User: The target is DNA-directed RNA polymerase subunit Rpo11 from Nitrososphaerota.

Target sequence: MKAELENYKSNEVNLNVSEDISILYIVQHELLNQKEVEFAGVVLKHQLKEDFSFRIVTKKSKPLDVLHKALQSSSDNAVKVKEMIESEINKEKSAGSA

Starting minibinder: MTQAEVYRLMRRMGPVGEAMRPLFEAWLASDESDDPEAFARILEELERQLREFEAEVGRPEAS

Here is the predicted structure of the unmutated complex.
């Protein structure tokens, strides 16, 4: 449920994240689309699920800036998927036939 | 929605579908795969969690 900075340097950050791993993979995808990102990955901290370390390494940009951008893009994508799903639900209702 | 319908929708979304593939596949594997309204609720929760994450990371607020 929380993201805490575990380690921070000028071009590297590690976050302790207690979230669903799917969220981390989605954010990782957006990070890896950015050329400034040299590494983005989920590292299993110690045990099972819901306790992950998320590591980001950049070339020049601040790691938190690239993360912020990736989070915005991921949120925009989630909204678009939700709208498309709702549109598909409404289409099936309006059609009324098989 | 059926699995085929979900993959067709993903393909229509193009890059957005690719970005969100892990969520689509998790939903298809779940007990709720026949309920697109359940998926819509999952997406609302994801959006909320992403905004909370973003607020903690990218926006120091002046108090």
């Amino acid at each position: 449920m929380k993201a805490e900075l575990e380690n921070y340097k000028s071009n590297e950050v590690n976050l302790n994240v207690s979230e669903d791993i799917s969220i981390l993979y989605i954010v990782q995808h957006e990070l890896l689309n950015q050329k400034e990102v040299e590494f983005a990955g989920v590292v299993l901290k110690h045990q099972l699920k819901e306790d992950f370390s998320f590591r980001i390494v950049t070339k020049k940009s601040k790691p938190l800036d690239v993360l912020h951008k990736a989070l915005q893009s991921s949120s925009d994508n989630a909204v678009k998927v939700k709208e498309m799903i709702e549109s598909e639900i409404n289409k099936e209702k309006s059609a009324g036939s098989a | 929605m059926t699995q085929a319908e979900v993959y067709r929708l993903m393909r229509r979304m193009g890059p957005v579908g690719e970005a969100m593939r892990p969520l689509f596949e998790a939903w298809l594997a779940s007990d709720e795969s026949d309920d697109p309204e359940a998926f819509a609720r999952i997406l609302e929760e994801l959006e909320r969690q992403l905004r909370e994450f973003e607020a903690e990371v990218g926006r120091p607020e002046a108090s």

Advisor: Every structure and binding outcome here is computed, and none is measured.

User: The binder's L46 rests against target I23. Is the L46M mutant a predicted upgrade or downgrade for binding?

Advisor: A predicted downgrade, so the starting design remains the running best. M46 meets target M1 and L71 instead, and the binder shifts, losing contacts made by its P36, F39 and L43 while gaining others through P22 and W27. The longer side chain may fit poorly in the original pose.

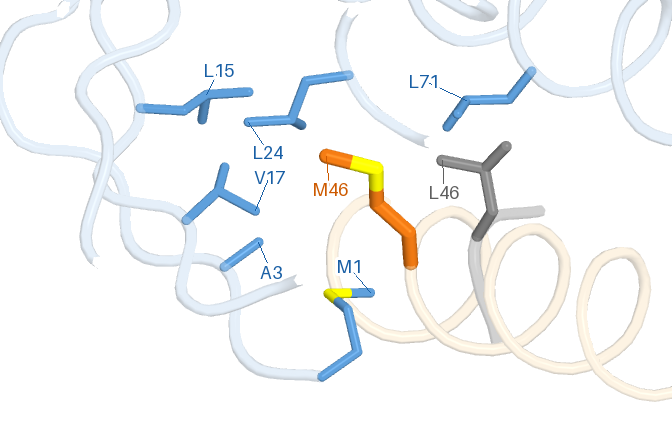
L46M near target M1 and L71, with the old binder overlaid on the new pose, the old side chain gray, the new one orange and target residues blue. In every panel, a dashed line is a polar contact in that particular model; only those that persist from model to model count as bonds in the text.

User: Binder P36 touches target I89. Is any binding benefit expected from P36V?

Advisor: None. It's a predicted liability. The pose moves, putting V36 against target A78 and K82, and binder L43 leaves target V81 and K82. Proline's rigid ring may help set the start of helix 3 in a way valine cannot.

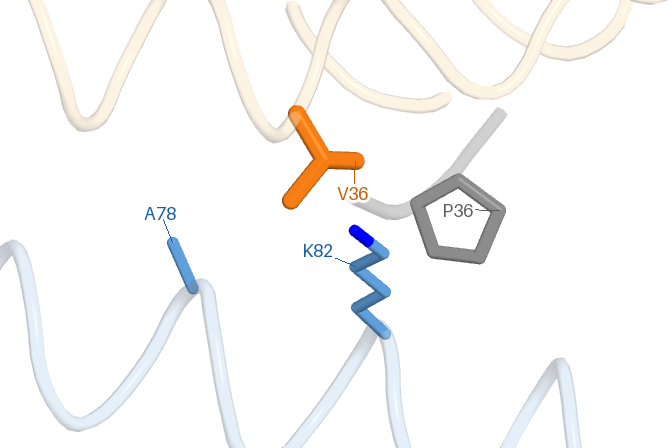
P36V with target A78 and K82, the old binder overlaid on the new pose.

User: Binder E56 only grazes target A3. Would E56A make a stronger or weaker candidate?

Advisor: Stronger, by prediction, and it becomes the running best. A56 merely brushes target M1, but binder A19, L23 and L46 gain contacts with target N77, I26 and A78, respectively. Alanine favors helices, so it may steady helix 3 and help the wider interface settle.

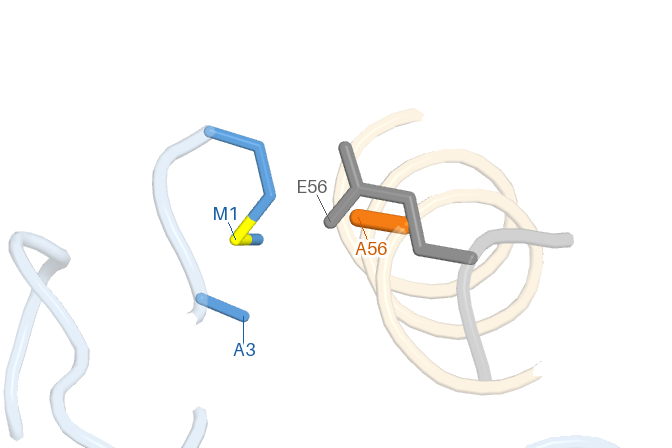
E56A beside target M1 and A3.

User: Binder E61, in the tail loop, has no lasting target contact. Should E61L bind worse than the running best in the predictions?

Advisor: No, predicted binding is about the same, and the mutation is not kept. L61 finds no steady partner either, which probably explains the indifference.

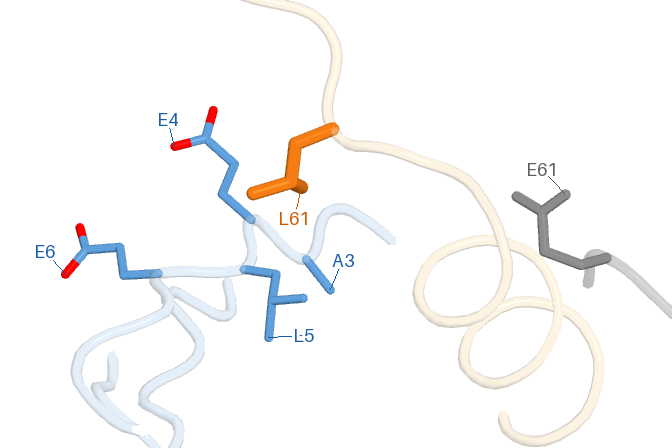
E61L with target A3, E4, L5 and E6, the old binder overlaid on the new pose.

User: Binder M10, in helix 1, lies against target V81. Say what M10E does to the interaction.

Advisor: It greatly loosens the modelled interaction. E10 has no stable target contact, and despite some gains elsewhere, binder M1, M13 and A19 lose contacts with target E92, K80 and N77, respectively. A charge is probably costly where methionine covered a hydrophobic surface.

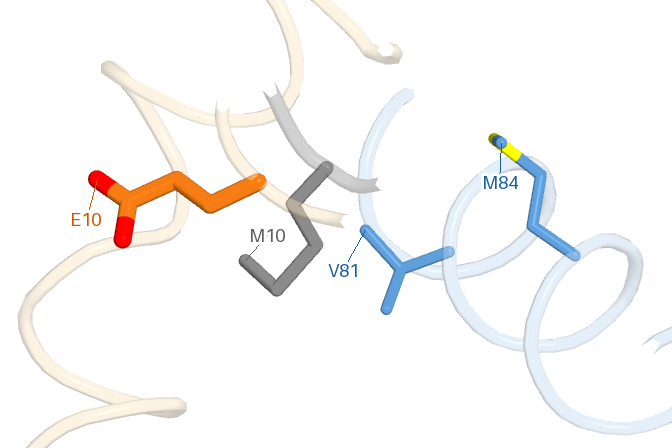
M10E with target V81 and M84.

User: Binder Q49 leans on target I23. Would Q49R be preferred over the running best?

Advisor: No, neither is predicted to bind better. R49 retains target I23 and forms a salt bridge with target E19. That pairing may only repay the cost of ordering a flexible side chain and displacing water, and Q49 stays.

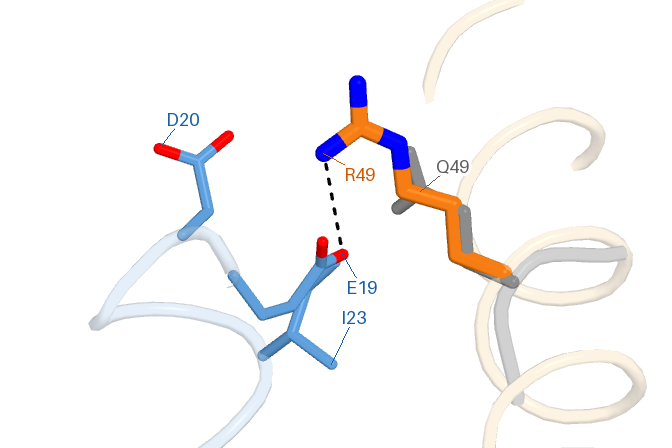
Q49R with target E19, D20 and I23.

User: Binder E37 touches target I89 and forms a salt bridge with target K93. Is E37W an upgrade or a downgrade?

Advisor: Neither; the prediction is a sideways move. W37 lies against target E86 and I89 but gives up the salt bridge. The added ring surface may roughly offset what is lost.

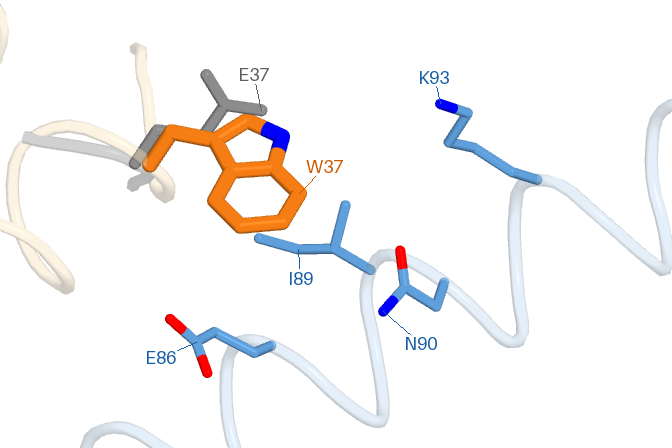
E37W with target E86, I89, N90 and K93.

User: Binder E54 hydrogen-bonds to target H68 and Q72 and touches target L71. Any expected benefit from E54A?

Advisor: No predicted benefit, no harm, so the running best stands. A54 retains only target L71. The lost hydrogen bonds seem to contribute little net energy, perhaps because water satisfies those groups about as well.

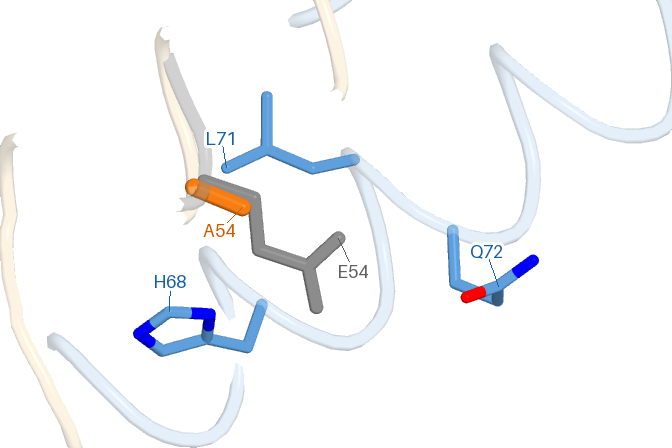
E54A with target H68, L71 and Q72.

User: Binder E18, in helix 2, just reaches target H29. Would E18H be a stronger or weaker candidate?

Advisor: Neither; it is computed to be equivalent. H18 also just reaches target H29, suggesting a position too peripheral for this swap to matter.

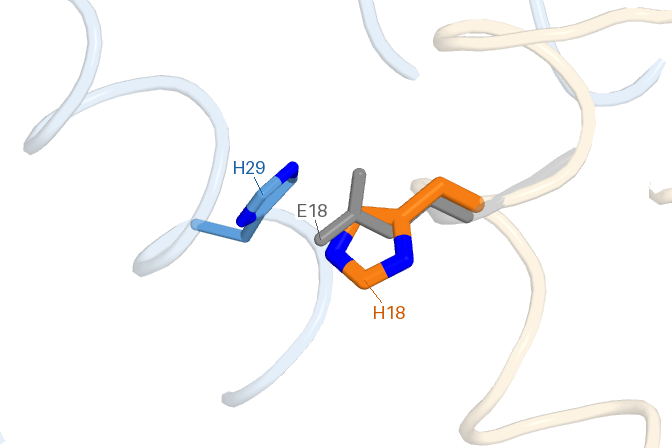
E18H beside target H29.

User: In the running best, binder L46 contacts target I23, I26 and A78. Should we expect L46G to bind worse?

Advisor: No, it is predicted to bind better, and L46G joins E56A in the running best. G46 hardly meets target I23, but binder V6, P22 and F53 gain contacts with target I85, Y25 and V27, respectively. Taken with the methionine result, this suggests that bulk here hinders the seating of the surrounding helices.

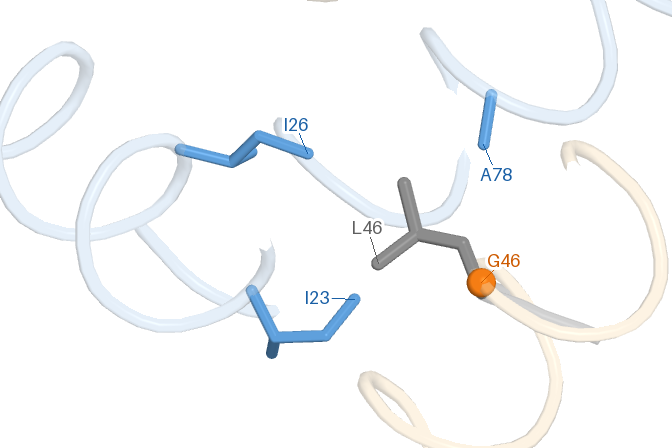
L46G with target I23, I26 and A78.

User: Binder V16, in helix 2, sits against target N77 and K80. What does V16L do to the interaction?

Advisor: Nothing notable; the modelled interaction holds. L16 additionally reaches target V81, while binder V6, L9 and M13 give up contacts. The local gain may be cancelled by those losses.

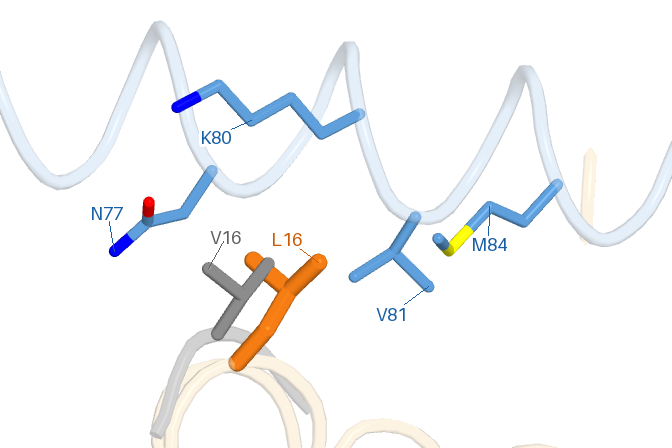
V16L with target N77, K80, V81 and M84.

User: Binder A40 skims target K82 and E86. Would A40H be preferred over the running best?

Advisor: No, neither has a predicted edge. H40 makes fuller contact with both, and binder E47 gains a salt bridge to target K82. Covering these flexible, charged side chains may be worth little.

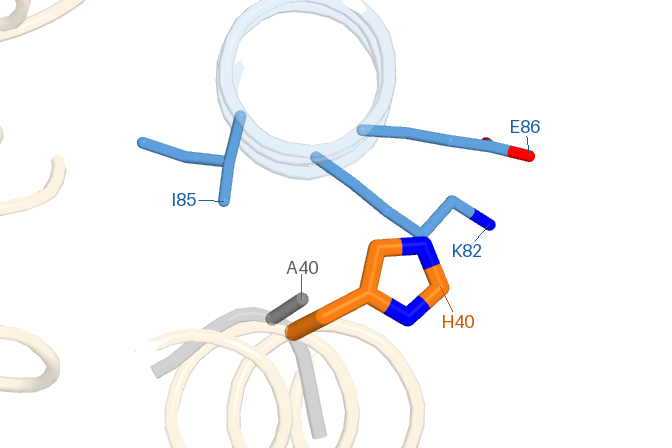
A40H with target K82, I85 and E86.

User: Binder L9, in helix 1, rests on target M84 and E88. Is L9D an upgrade or a downgrade?

Advisor: Neither, according to the prediction. D9 still touches target M84, though it brings a negative charge near target E88. The contacts do not explain why this is tolerated.

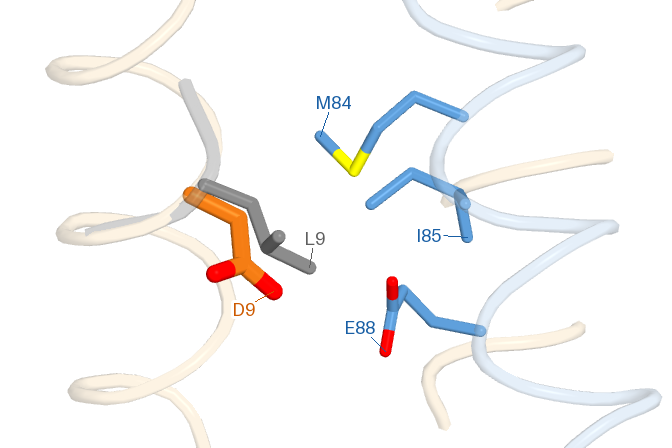
L9D with target M84, I85 and E88.

User: Binder E37 still contacts target I89 and pairs with target K93. Any predicted benefit from E37D?

Advisor: No benefit and no harm are predicted. The shorter D37 loses the salt bridge and scarcely reaches target I89. As with tryptophan, the bridge appears dispensable.

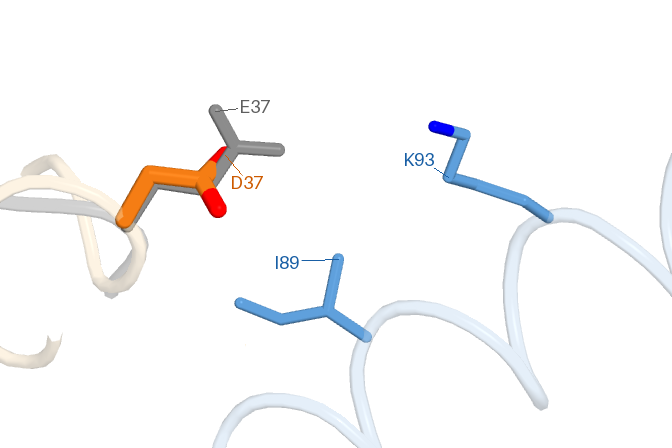
E37D with target I89 and K93.

User: Binder A40 lightly touches target K82 and E86, and binder E61 now grazes target A3. Would A40L+E61R be a stronger or weaker candidate?

Advisor: Neither; it seems equivalent in the predictions, and neither mutation is kept. L40 contacts target K82, I85, E86 and I89, while R61 has no steady partner. Binder V6 and L9 lose contacts, possibly offsetting the new packing, though the mutations' separate effects are unknown.

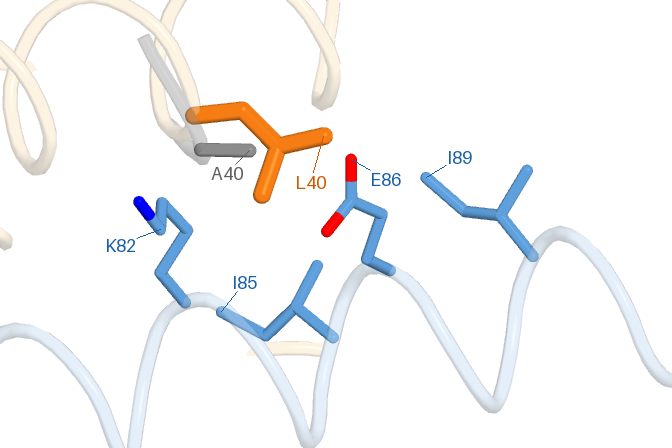
A40L with target K82, I85, E86 and I89.

User: Binder E54 touches target L71 and hydrogen-bonds to target H68 and Q72, while binder E61 brushes target A3. Is E54A+E61L expected to bind worse than the running best?

Advisor: No, it is expected to bind better, and both mutations are carried forward. A54 retains target L71, L61 settles on target L71 and Q72, and binder E47 gains a hydrogen bond to target S75. Each mutation was neutral alone, so alanine may make room for the tail's leucine. Those single mutants lacked L46G, however, so the background could also matter.

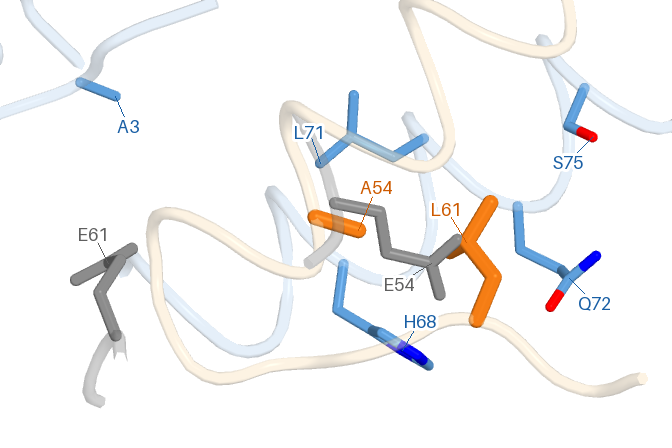
E54A+E61L with target A3, H68, L71, Q72 and S75.

User: Binder V16 still lies against target N77 and K80. Say what V16S does to the interaction.

Advisor: Nothing notable; the predicted interaction holds, and V16 stays. S16 lets go of target K80 but hydrogen-bonds to target N77, plausibly an even trade. With leucine also tolerated, this position seems permissive.

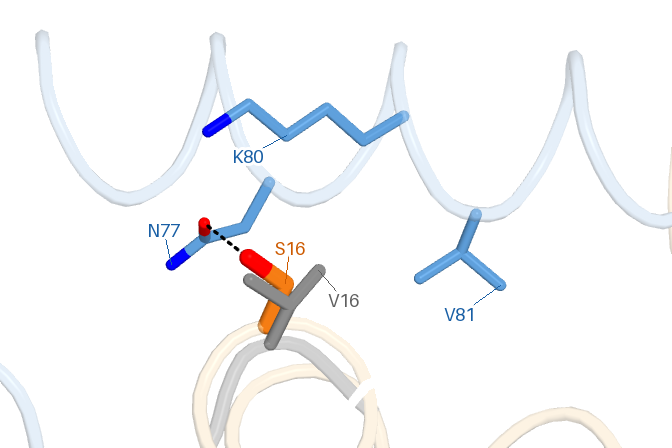
V16S with target N77, K80 and V81.

User: Binder F53 nestles among target M1, A3, L15, V17, L24, V27, F54 and L71. Would F53N be preferred over the running best?

Advisor: No, the running best is predicted to bind better. N53 hydrogen-bonds to the backbone of target M1 and keeps only target M1 and L71 as packing partners. A small polar amide probably cannot replace an aromatic ring in this hydrophobic pocket, even with binder V57 gaining contacts nearby.

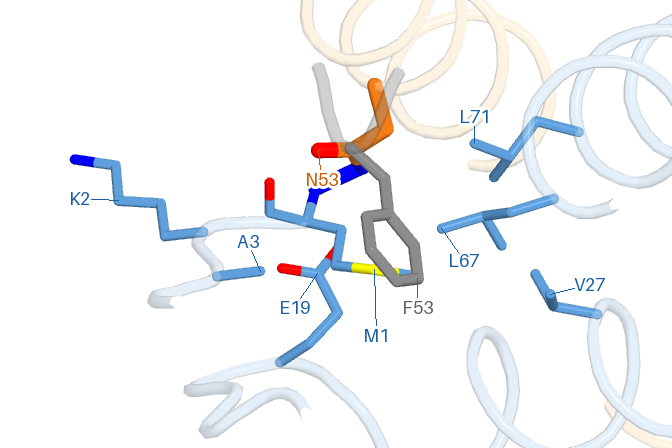
F53N with target residues including M1, A3, V27 and L71.

User: Which design is best overall, and what does this target want from a binder?

Advisor: The best carries L46G+E54A+E56A+E61L. It is predicted to bind far better than the start, with a confidently modelled interface.

Its sequence: MTQAEVYRLMRRMGPVGEAMRPLFEAWLASDESDDPEAFARILEEGERQLREFAAAVGRPLAS

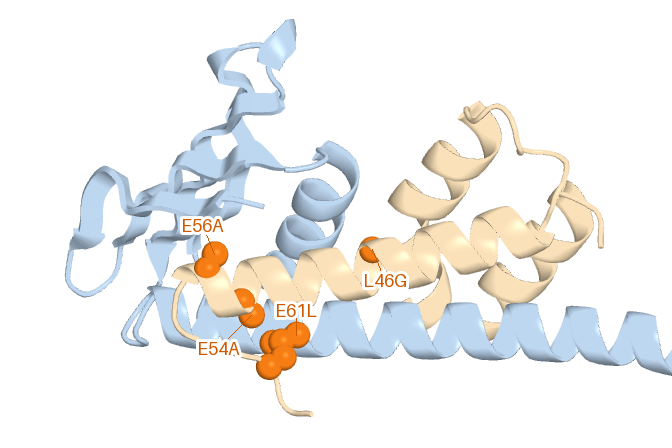
The final complex, with the target pale blue, the binder pale orange and side chains that differ from the start as orange spheres.

The predictions favor hydrophobic anchors, most clearly binder F53 in the pocket around target L15, V17, V27 and L71, and binder M10 against target V81. Binder M13, M20 and L43 also surround target V81, though no mutant probes them. Proline is favored over valine at binder position 36, beside target I89.

They also favor small residues at particular places in binder helix 3: glycine at 46, alanine at 56, and alanine at 54 together with a tail leucine at 61 that reaches target L71 and Q72. Binder positions 9, 16, 18, 37, 40 and 49 tolerate the substitutions tried, and extra packing or a new salt bridge there brings no predicted gain.

The predictions argue against a negative charge at binder position 10, a small polar residue at 53, and a long side chain at 46.